Biochemist: Our 74-residue minibinder covers a patch of loops and helix edges on a MobA-like NTP transferase domain-containing protein from unclassified Chloroflexota.

The target, possibly one domain of that protein, is: MGQPKQTLIWRGQPLVRHVAQTALEAGLDSIIVVTGSAADQVEAAVGGLPVQVVNNPEWQAGQSSSVKCGLGVLPAETGAAIFLLADQPQTPAGLVASLVEAHAATLSPLVAPLVQGQRANPVLFDRVTFTELLSLSGDQGGRAMFARYPVHWVPWHDPGVLEDIDTPEDFQRLLDT

The starting binder is: MEDKEYVFKFKDYYIRIEINGDGDFIQIVLQKEENGKLRAIARILIFYDPEDGSIDIIFDKVSKNNPYKREVEE

Computed backbone of the complex, before any changes:
Amino acid sequence: MGQPKQTLIWRGQPLVRHVAQTALEAGLDSIIVVTGSAADQVEAAVGGLPVQVVNNPEWQAGQSSSVKCGLGVLPAETGAAIFLLADQPQTPAGLVASLVEAHAATLSPLVAPLVQGQRANPVLFDRVTFTELLSLSGDQGGRAMFARYPVHWVPWHDPGVLEDIDTPEDFQRLLDT
Amino acid sequence: MEDKEYVFKFKDYYIRIEINGDGDFIQIVLQKEENGKLRAIARILIFYDPEDGSIDIIFDKVSKNNPYKREVEE
């Protein structure tokens, strides 16, 4: 796509705004929108929502730098973090809420959806994992953490949560819904 | 080795013990049943390094009003 995916319009609003609204609907109250190359566009896209916008000046270093940026602004008493992806605008608020509830009951270090035997996004990370998250680089990320920490799996039967918006064809399919 | 989980009930409390497959991470969670749902209220984390035998133990409380928050430790 020739422009930032998070600013593409779906159902009258940018994708990043849909994701931010999903976090609000799920009952999350410390919502941080990490921006990179299109910071002004993303900030405008979430305007008026009770979210904090933070620019990651190292956005070109990849997704791990954005994770570090978001973790860096969390309040010290934060118990867990969920990373919602702008290219997955169809993530249900109910799934996010279920991850939060499962974590509230168990305090599992990782909470993730399980769809047809596959791990899906988003993933909830308990604070016990934050130091390791802050040390991530490149390809070391979440895969290594799933080998190290116990995971609480939240069953989900709708495979739509596995879909990313990566290509113009993906975006066209999203528009048809 | 696969991860292990044990749950013990005492009145309206549950003690949940999780151990990862390598045996170097142990979490003990105190849960309370409220309104038909379990809620974690505190935990003990034990990190064990089998190569040098070192042990780190952390006690952690959950905020009464927000499961995303922890109380400041005294």

Structural biologist: Structures and outcomes here are computed, not measured, with each change judged by how a prediction model scores the interface. Initially, the binder's sheet covers target A104 to P109, V128 and P150. Replacements are always in the binder, and each round is compared with the parent, the best design so far.

Biochemist: What does L45H/F47Y do?

Structural biologist: Both original side chains rest on target V128. The modelled interaction is about unchanged. H45 still reaches V128, while Y47 finds no steady partner, so that ring's contact seems dispensable.

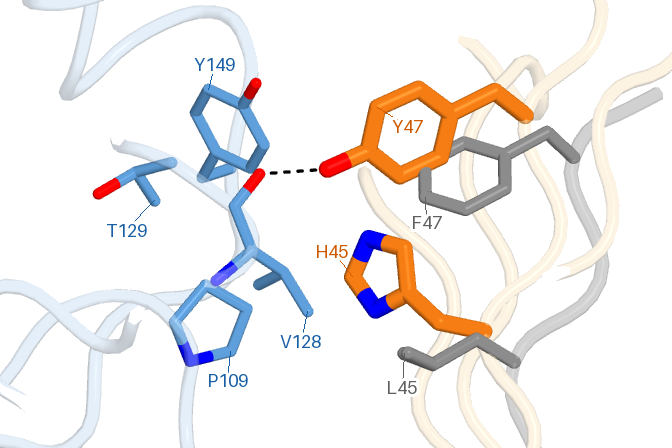
L45H/F47Y near target V128 and Y149, with old side chains gray, new ones orange and target residues blue. The close-ups each come from a single predicted structure, whose polar contacts are dashed; the text follows the consensus of the predictions, so the two can differ.

Biochemist: And Q31Y/A40P/N66A?

Structural biologist: Q31 and A40 hydrogen-bond to the backbone of target A105 and A104, respectively, and N66 grazes target D29. The score hardly moves. In a different pose, both bonds disappear, as expected for proline, which lacks an amide hydrogen. P40 keeps A40's contact with target L107, which may compensate.

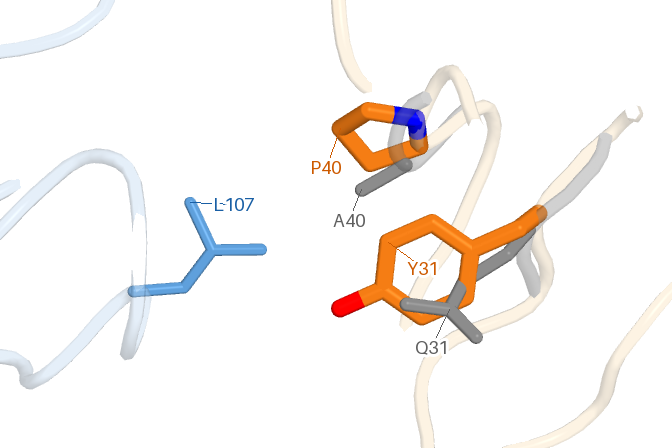
Q31Y/A40P beside target L107, with the old binder overlaid on the new pose.

Biochemist: What about Q31D/R39Q/K69R?

Structural biologist: Q31 bonds to target A105, while R39 and K69 form salt bridges with target E101 and E77. The variant is inferior by the score and has no reliable pose. Losing positive charge near an acidic patch could be responsible, but no replacement is isolated.

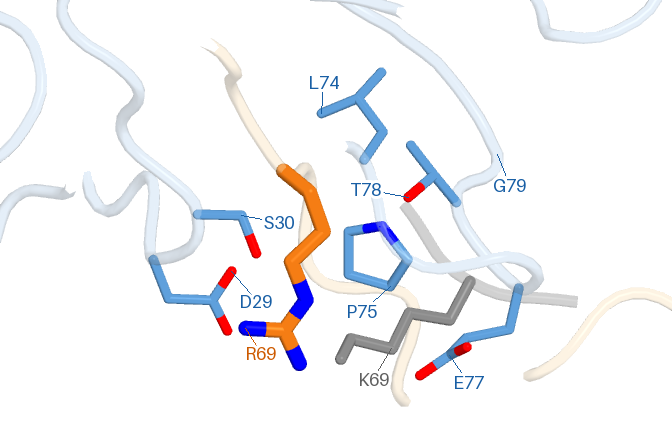
K69R near target E77, with the variant overlaid on the earlier pose.

Biochemist: How does N20D/R43Y/R70I fare?

Structural biologist: N20 bonds to the backbone of target R148, and both arginines pair with target D126. Predicted binding is much the same. The binder sits differently, with Y43 at target H152 and I70 along target R148 to P150, so new contacts may offset the lost bridges.

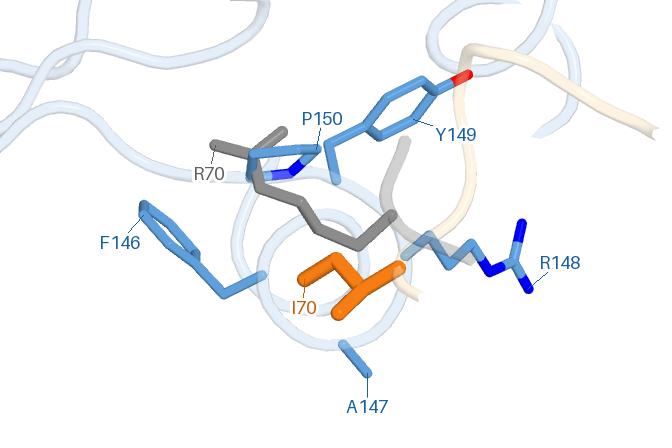
R70I against target R148, Y149 and P150, with the old binder overlaid on the new pose.

Biochemist: What happens with N66Y?

Structural biologist: N66, in a loop, only brushes target D29. The replacement is predicted to stabilize the complex, and this becomes the parent. The tyrosine lies against target G79, L107 and R127, plausibly covering surface that asparagine cannot. The pose also shifts, bringing binder E18 onto target P150 and binder K37 to target E101.

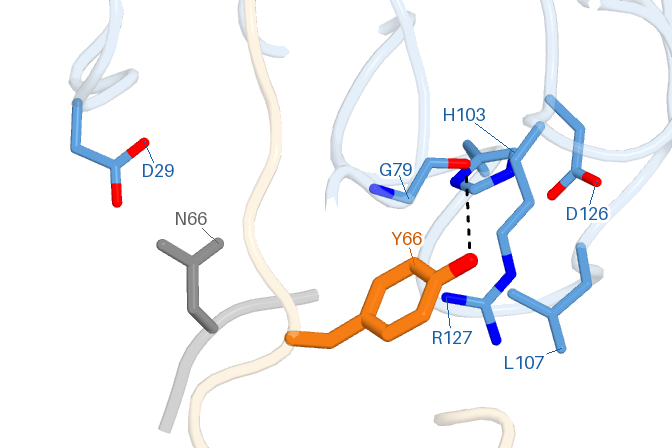
N66Y among target G79, L107 and R127.

Biochemist: And R43K?

Structural biologist: R43, on the fourth strand, leans on target L107 and bridges to D126, close to the positive R127. The modelled interaction gets far weaker, and no dependable pose emerges. Lysine retains the charge, so arginine's reach and flat, multiply bonding tip probably matter.

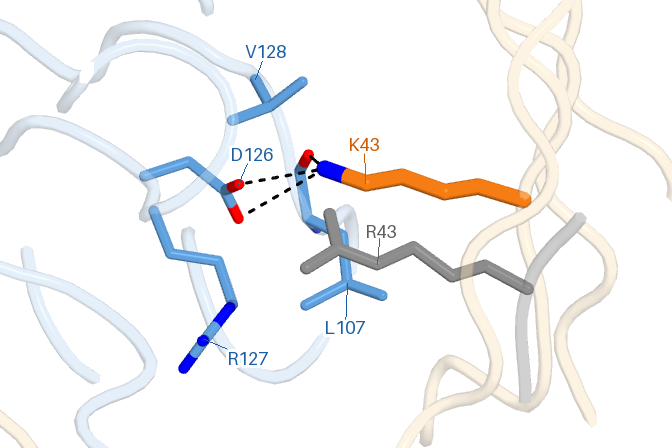
R43K near target L107, D126 and R127.

Biochemist: What of F47P/V72K/E73L?

Structural biologist: F47 touches target V128, while V72 and E73, in the binder's tail, skim target L84. This is expected to be a weaker binder. P47 has no stable contact, and K72 and L73 only graze other sites. Proline may disrupt the strand, though the tail changes could contribute.

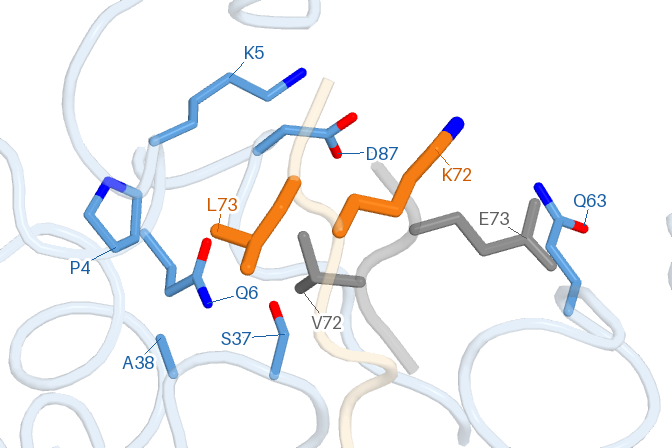
V72K/E73L near target Q6, S37 and Q63, with the old binder overlaid on the new pose.

Biochemist: Where does N20D/Q31Y/Y66P lead?

Structural biologist: N20 and Q31 bond to the backbone of target R148 and A105, and Y66 covers target G79, L107 and R127. The combination is predicted to destabilize the complex. The pose shifts, D20 and P66 lack lasting partners, and Y31 scarcely meets A105. Removing the ring at 66 is a plausible cause, though not separable from the others.

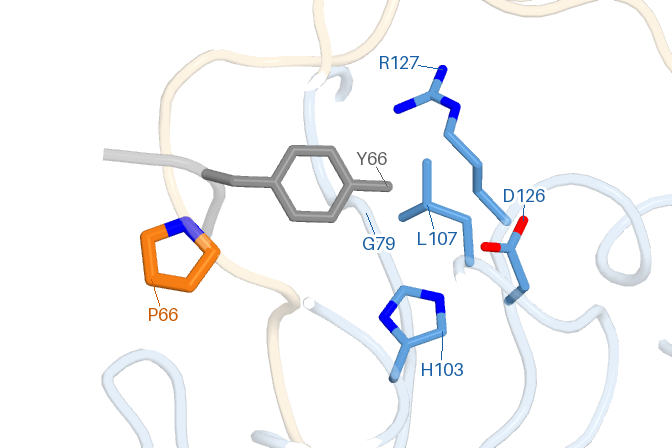
Y66P near target G79, L107 and R127.

Biochemist: What does R43Y do alone?

Structural biologist: It replaces the arginine spanning target L107 and D126. The result is far inferior by the score, without a trustworthy pose. Tyrosine cannot form the salt bridge. Its earlier tolerance came with other replacements and another pose, so arginine seems necessary for this particular arrangement.

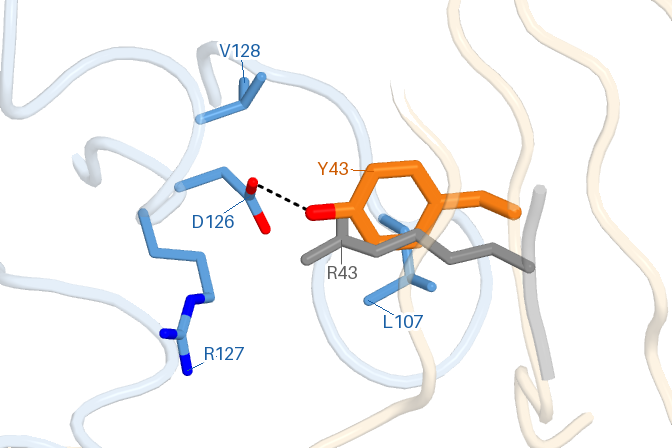
R43Y beside target L107 and D126.

Biochemist: And R70M?

Structural biologist: In this parent, R70 only skirts target residues including S30, I32 and L84. The modelled interaction holds level. M70 nestles against target A23, L28, I31 and L84, a chemically sensible match, so the contacts don't explain the absence of a gain.

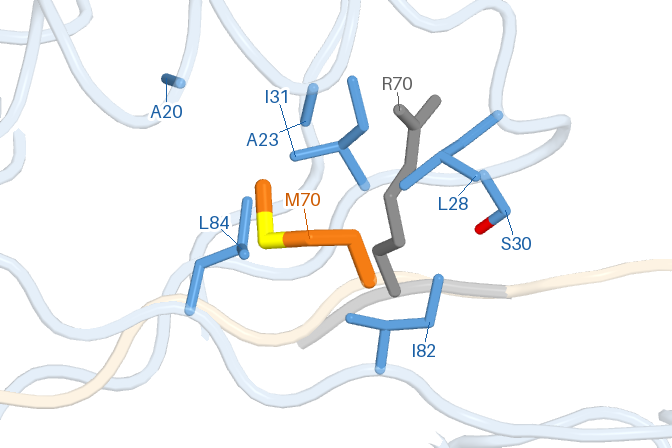
R70M among target A23, L28, I31 and L84.

Biochemist: How about E73H?

Structural biologist: E73 lightly touches target V34, S66 and L84. By the score, it is a tie. H73 meets target S66 and V67 and makes a backbone bond with A86, but such tail contacts may be too changeable to count.

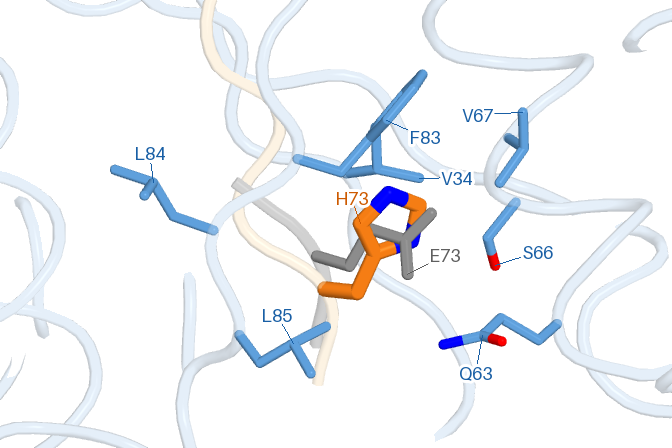
E73H near target S66 and V67.

Biochemist: What comes of E18M/G21P?

Structural biologist: E18 hydrogen-bonds to target S108 and touches P150, while G21 has no regular partner. The modelled interaction gets weaker. M18 keeps only P150, and P21 just reaches target A147. The lost bond or a stiffened loop might be responsible.

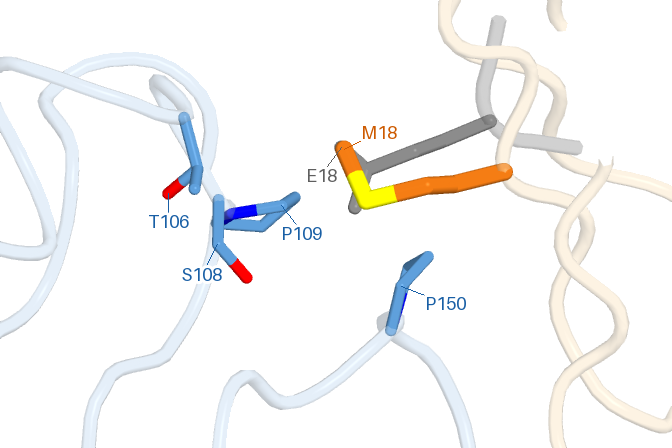
E18M near target S108 and P150.

Biochemist: And D3Q/N20S/Y68K?

Structural biologist: D3 grazes target Y149 to V151, N20 bonds to target R148, and Y68 brushes target D29 and S30. The variant is superior by the score and becomes the parent. Q3 bonds to the backbone of V151, S20 lies along R148 to P150, and K68 makes backbone bonds with D29 and S30. Binder G21 and D22 also gain backbone bonds to target A147. Perhaps the smaller serine lets that loop approach, but the three share the credit.

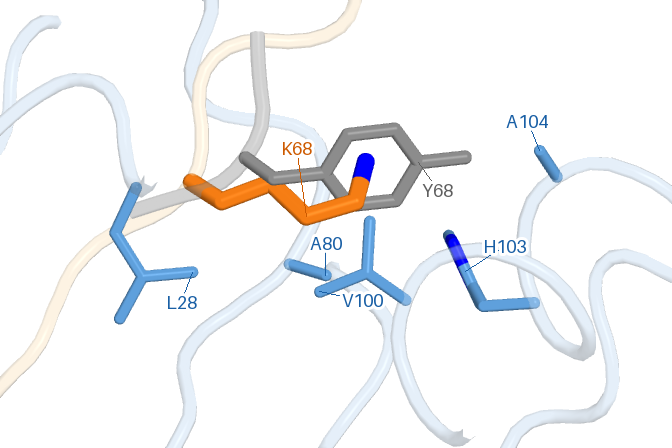
Y68K near target A80 and V100.

Biochemist: What about G21P/F47R/V62P?

Structural biologist: G21 bonds to target A147, F47 has no consistent contact, and V62 touches target L107. Predicted stability stays about the same. P21 trades its bond for simple contact, P62 keeps L107, and R47 bonds to target Y149 but approaches the positive R148. Gains and losses may cancel.

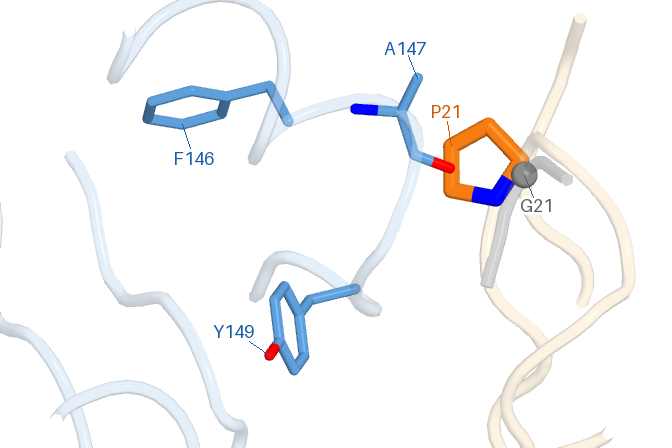
G21P beside target A147.

Biochemist: How does E18M/E71Y/E74L come out?

Structural biologist: E18 bonds to target S108, E71 lies against target V34, V67 and F83, and E74 bonds around target S37. A stronger binder is expected, so all three carry forward. M18 touches S108 and P150, Y71 meets target I32, A81 and F83, and L74 meets target V16, V19 and L84. Swapping acids for side chains suited to nonpolar surfaces may help, although E18M also appeared in an inferior pair.

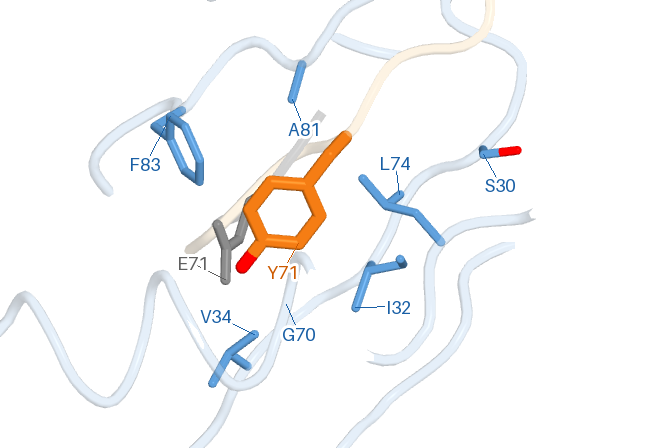
E71Y near target I32, A81 and F83, with the old binder overlaid on the new pose.

Biochemist: And V72L?

Structural biologist: V72 touches target I31 and L84 and pairs with the I32 backbone. The score shows no real difference. L72 reaches target V19, A20 and V33 as well as L84, but valine apparently suffices.

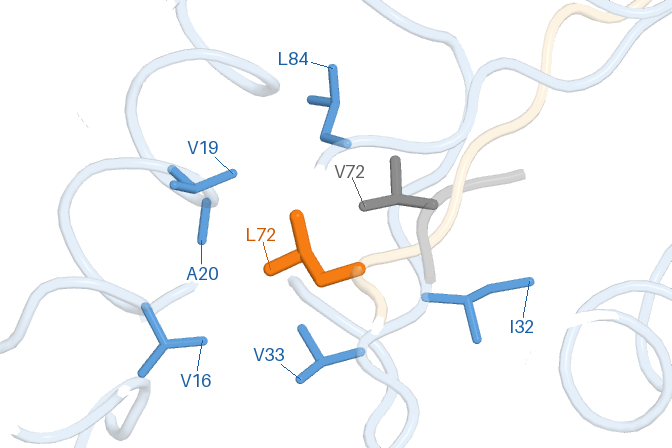
V72L near target V19, V33 and L84, with the old binder overlaid on the new pose.

Biochemist: What does L74I do?

Structural biologist: L74, the terminal residue, sits against target V16, V19, V33 and L84. The modelled interaction is comparable. I74 keeps V16 and V33 and adds target A86, suggesting that branching matters little here.

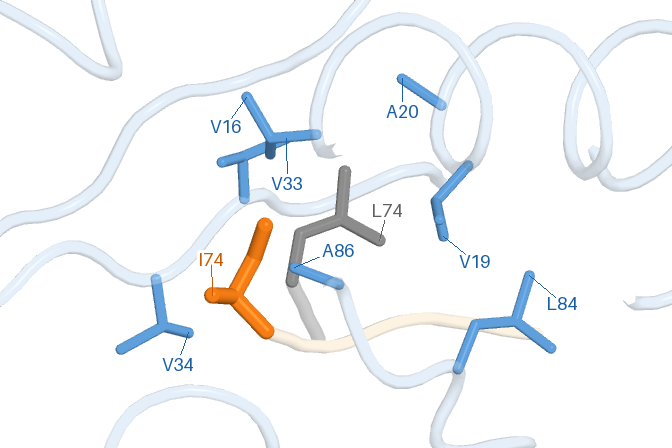
L74I near target V16, V33 and A86.

Biochemist: What about F25A/K69R?

Structural biologist: F25 spans target P109, V128, Y149 and P150, and K69 touches target T78. The pair is predicted to stabilize the complex and becomes the parent. Both new residues make only glancing contacts, but binder F47 moves from V128 to Y149, and binder I58 reaches V128. Removing the ring may let the sheet settle, though neither replacement is tested alone.

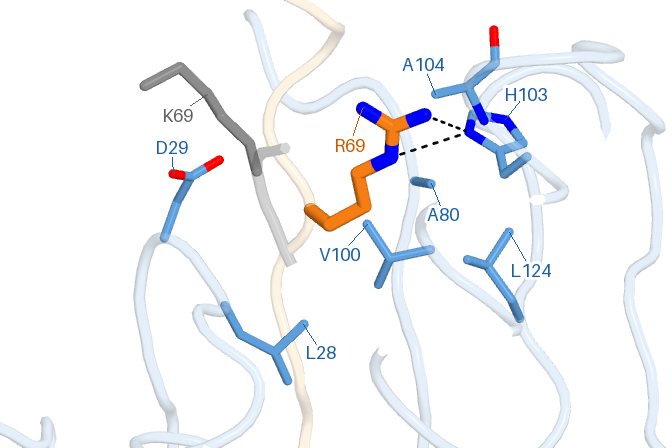
K69R near target D29 and A80.

Biochemist: Which design is best overall?

Structural biologist: That one, D3Q/E18M/N20S/F25A/N66Y/Y68K/K69R/E71Y/E74L. It is far superior to the start by the score, and its interface is confidently predicted.

Its sequence is: MEQKEYVFKFKDYYIRIMISGDGDAIQIVLQKEENGKLRAIARILIFYDPEDGSIDIIFDKVSKNYPKRRYVEL

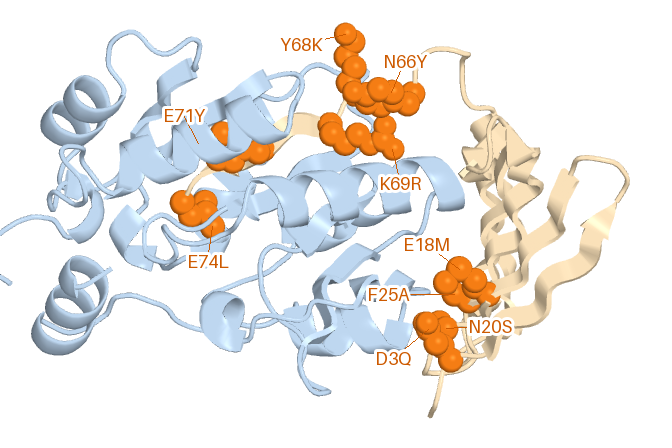
The final complex, with the target pale blue, the binder pale orange and side chains that differ from the start as orange spheres.

Biochemist: So what does this target want from a binder?

Structural biologist: The predictions most clearly favor arginine at binder 43, lying over target L107 and pairing with D126. They also favor hydrogen bonds to exposed target backbone: Q27, Q31 and A40 serve target A104 to L107, while Q3 and the compact S20, G21 and D22 loop serve target A147 to V151. Nonpolar side chains cover the rest, with M18 on target P150, L45 and I58 on V128, F47 on Y149 and V62 on L107.

Tyrosine at 66 helps when introduced, and the favored design has a small residue at 25 and a less acidic tail. However, neither Y66 nor most of the tail keeps firm contacts in the final model, so their roles are less certain. The predictions argue against lysine or tyrosine at 43 in this pose. They also suggest caution with prolines, which never appear in an improved design, and against assuming that more contacts mean tighter binding.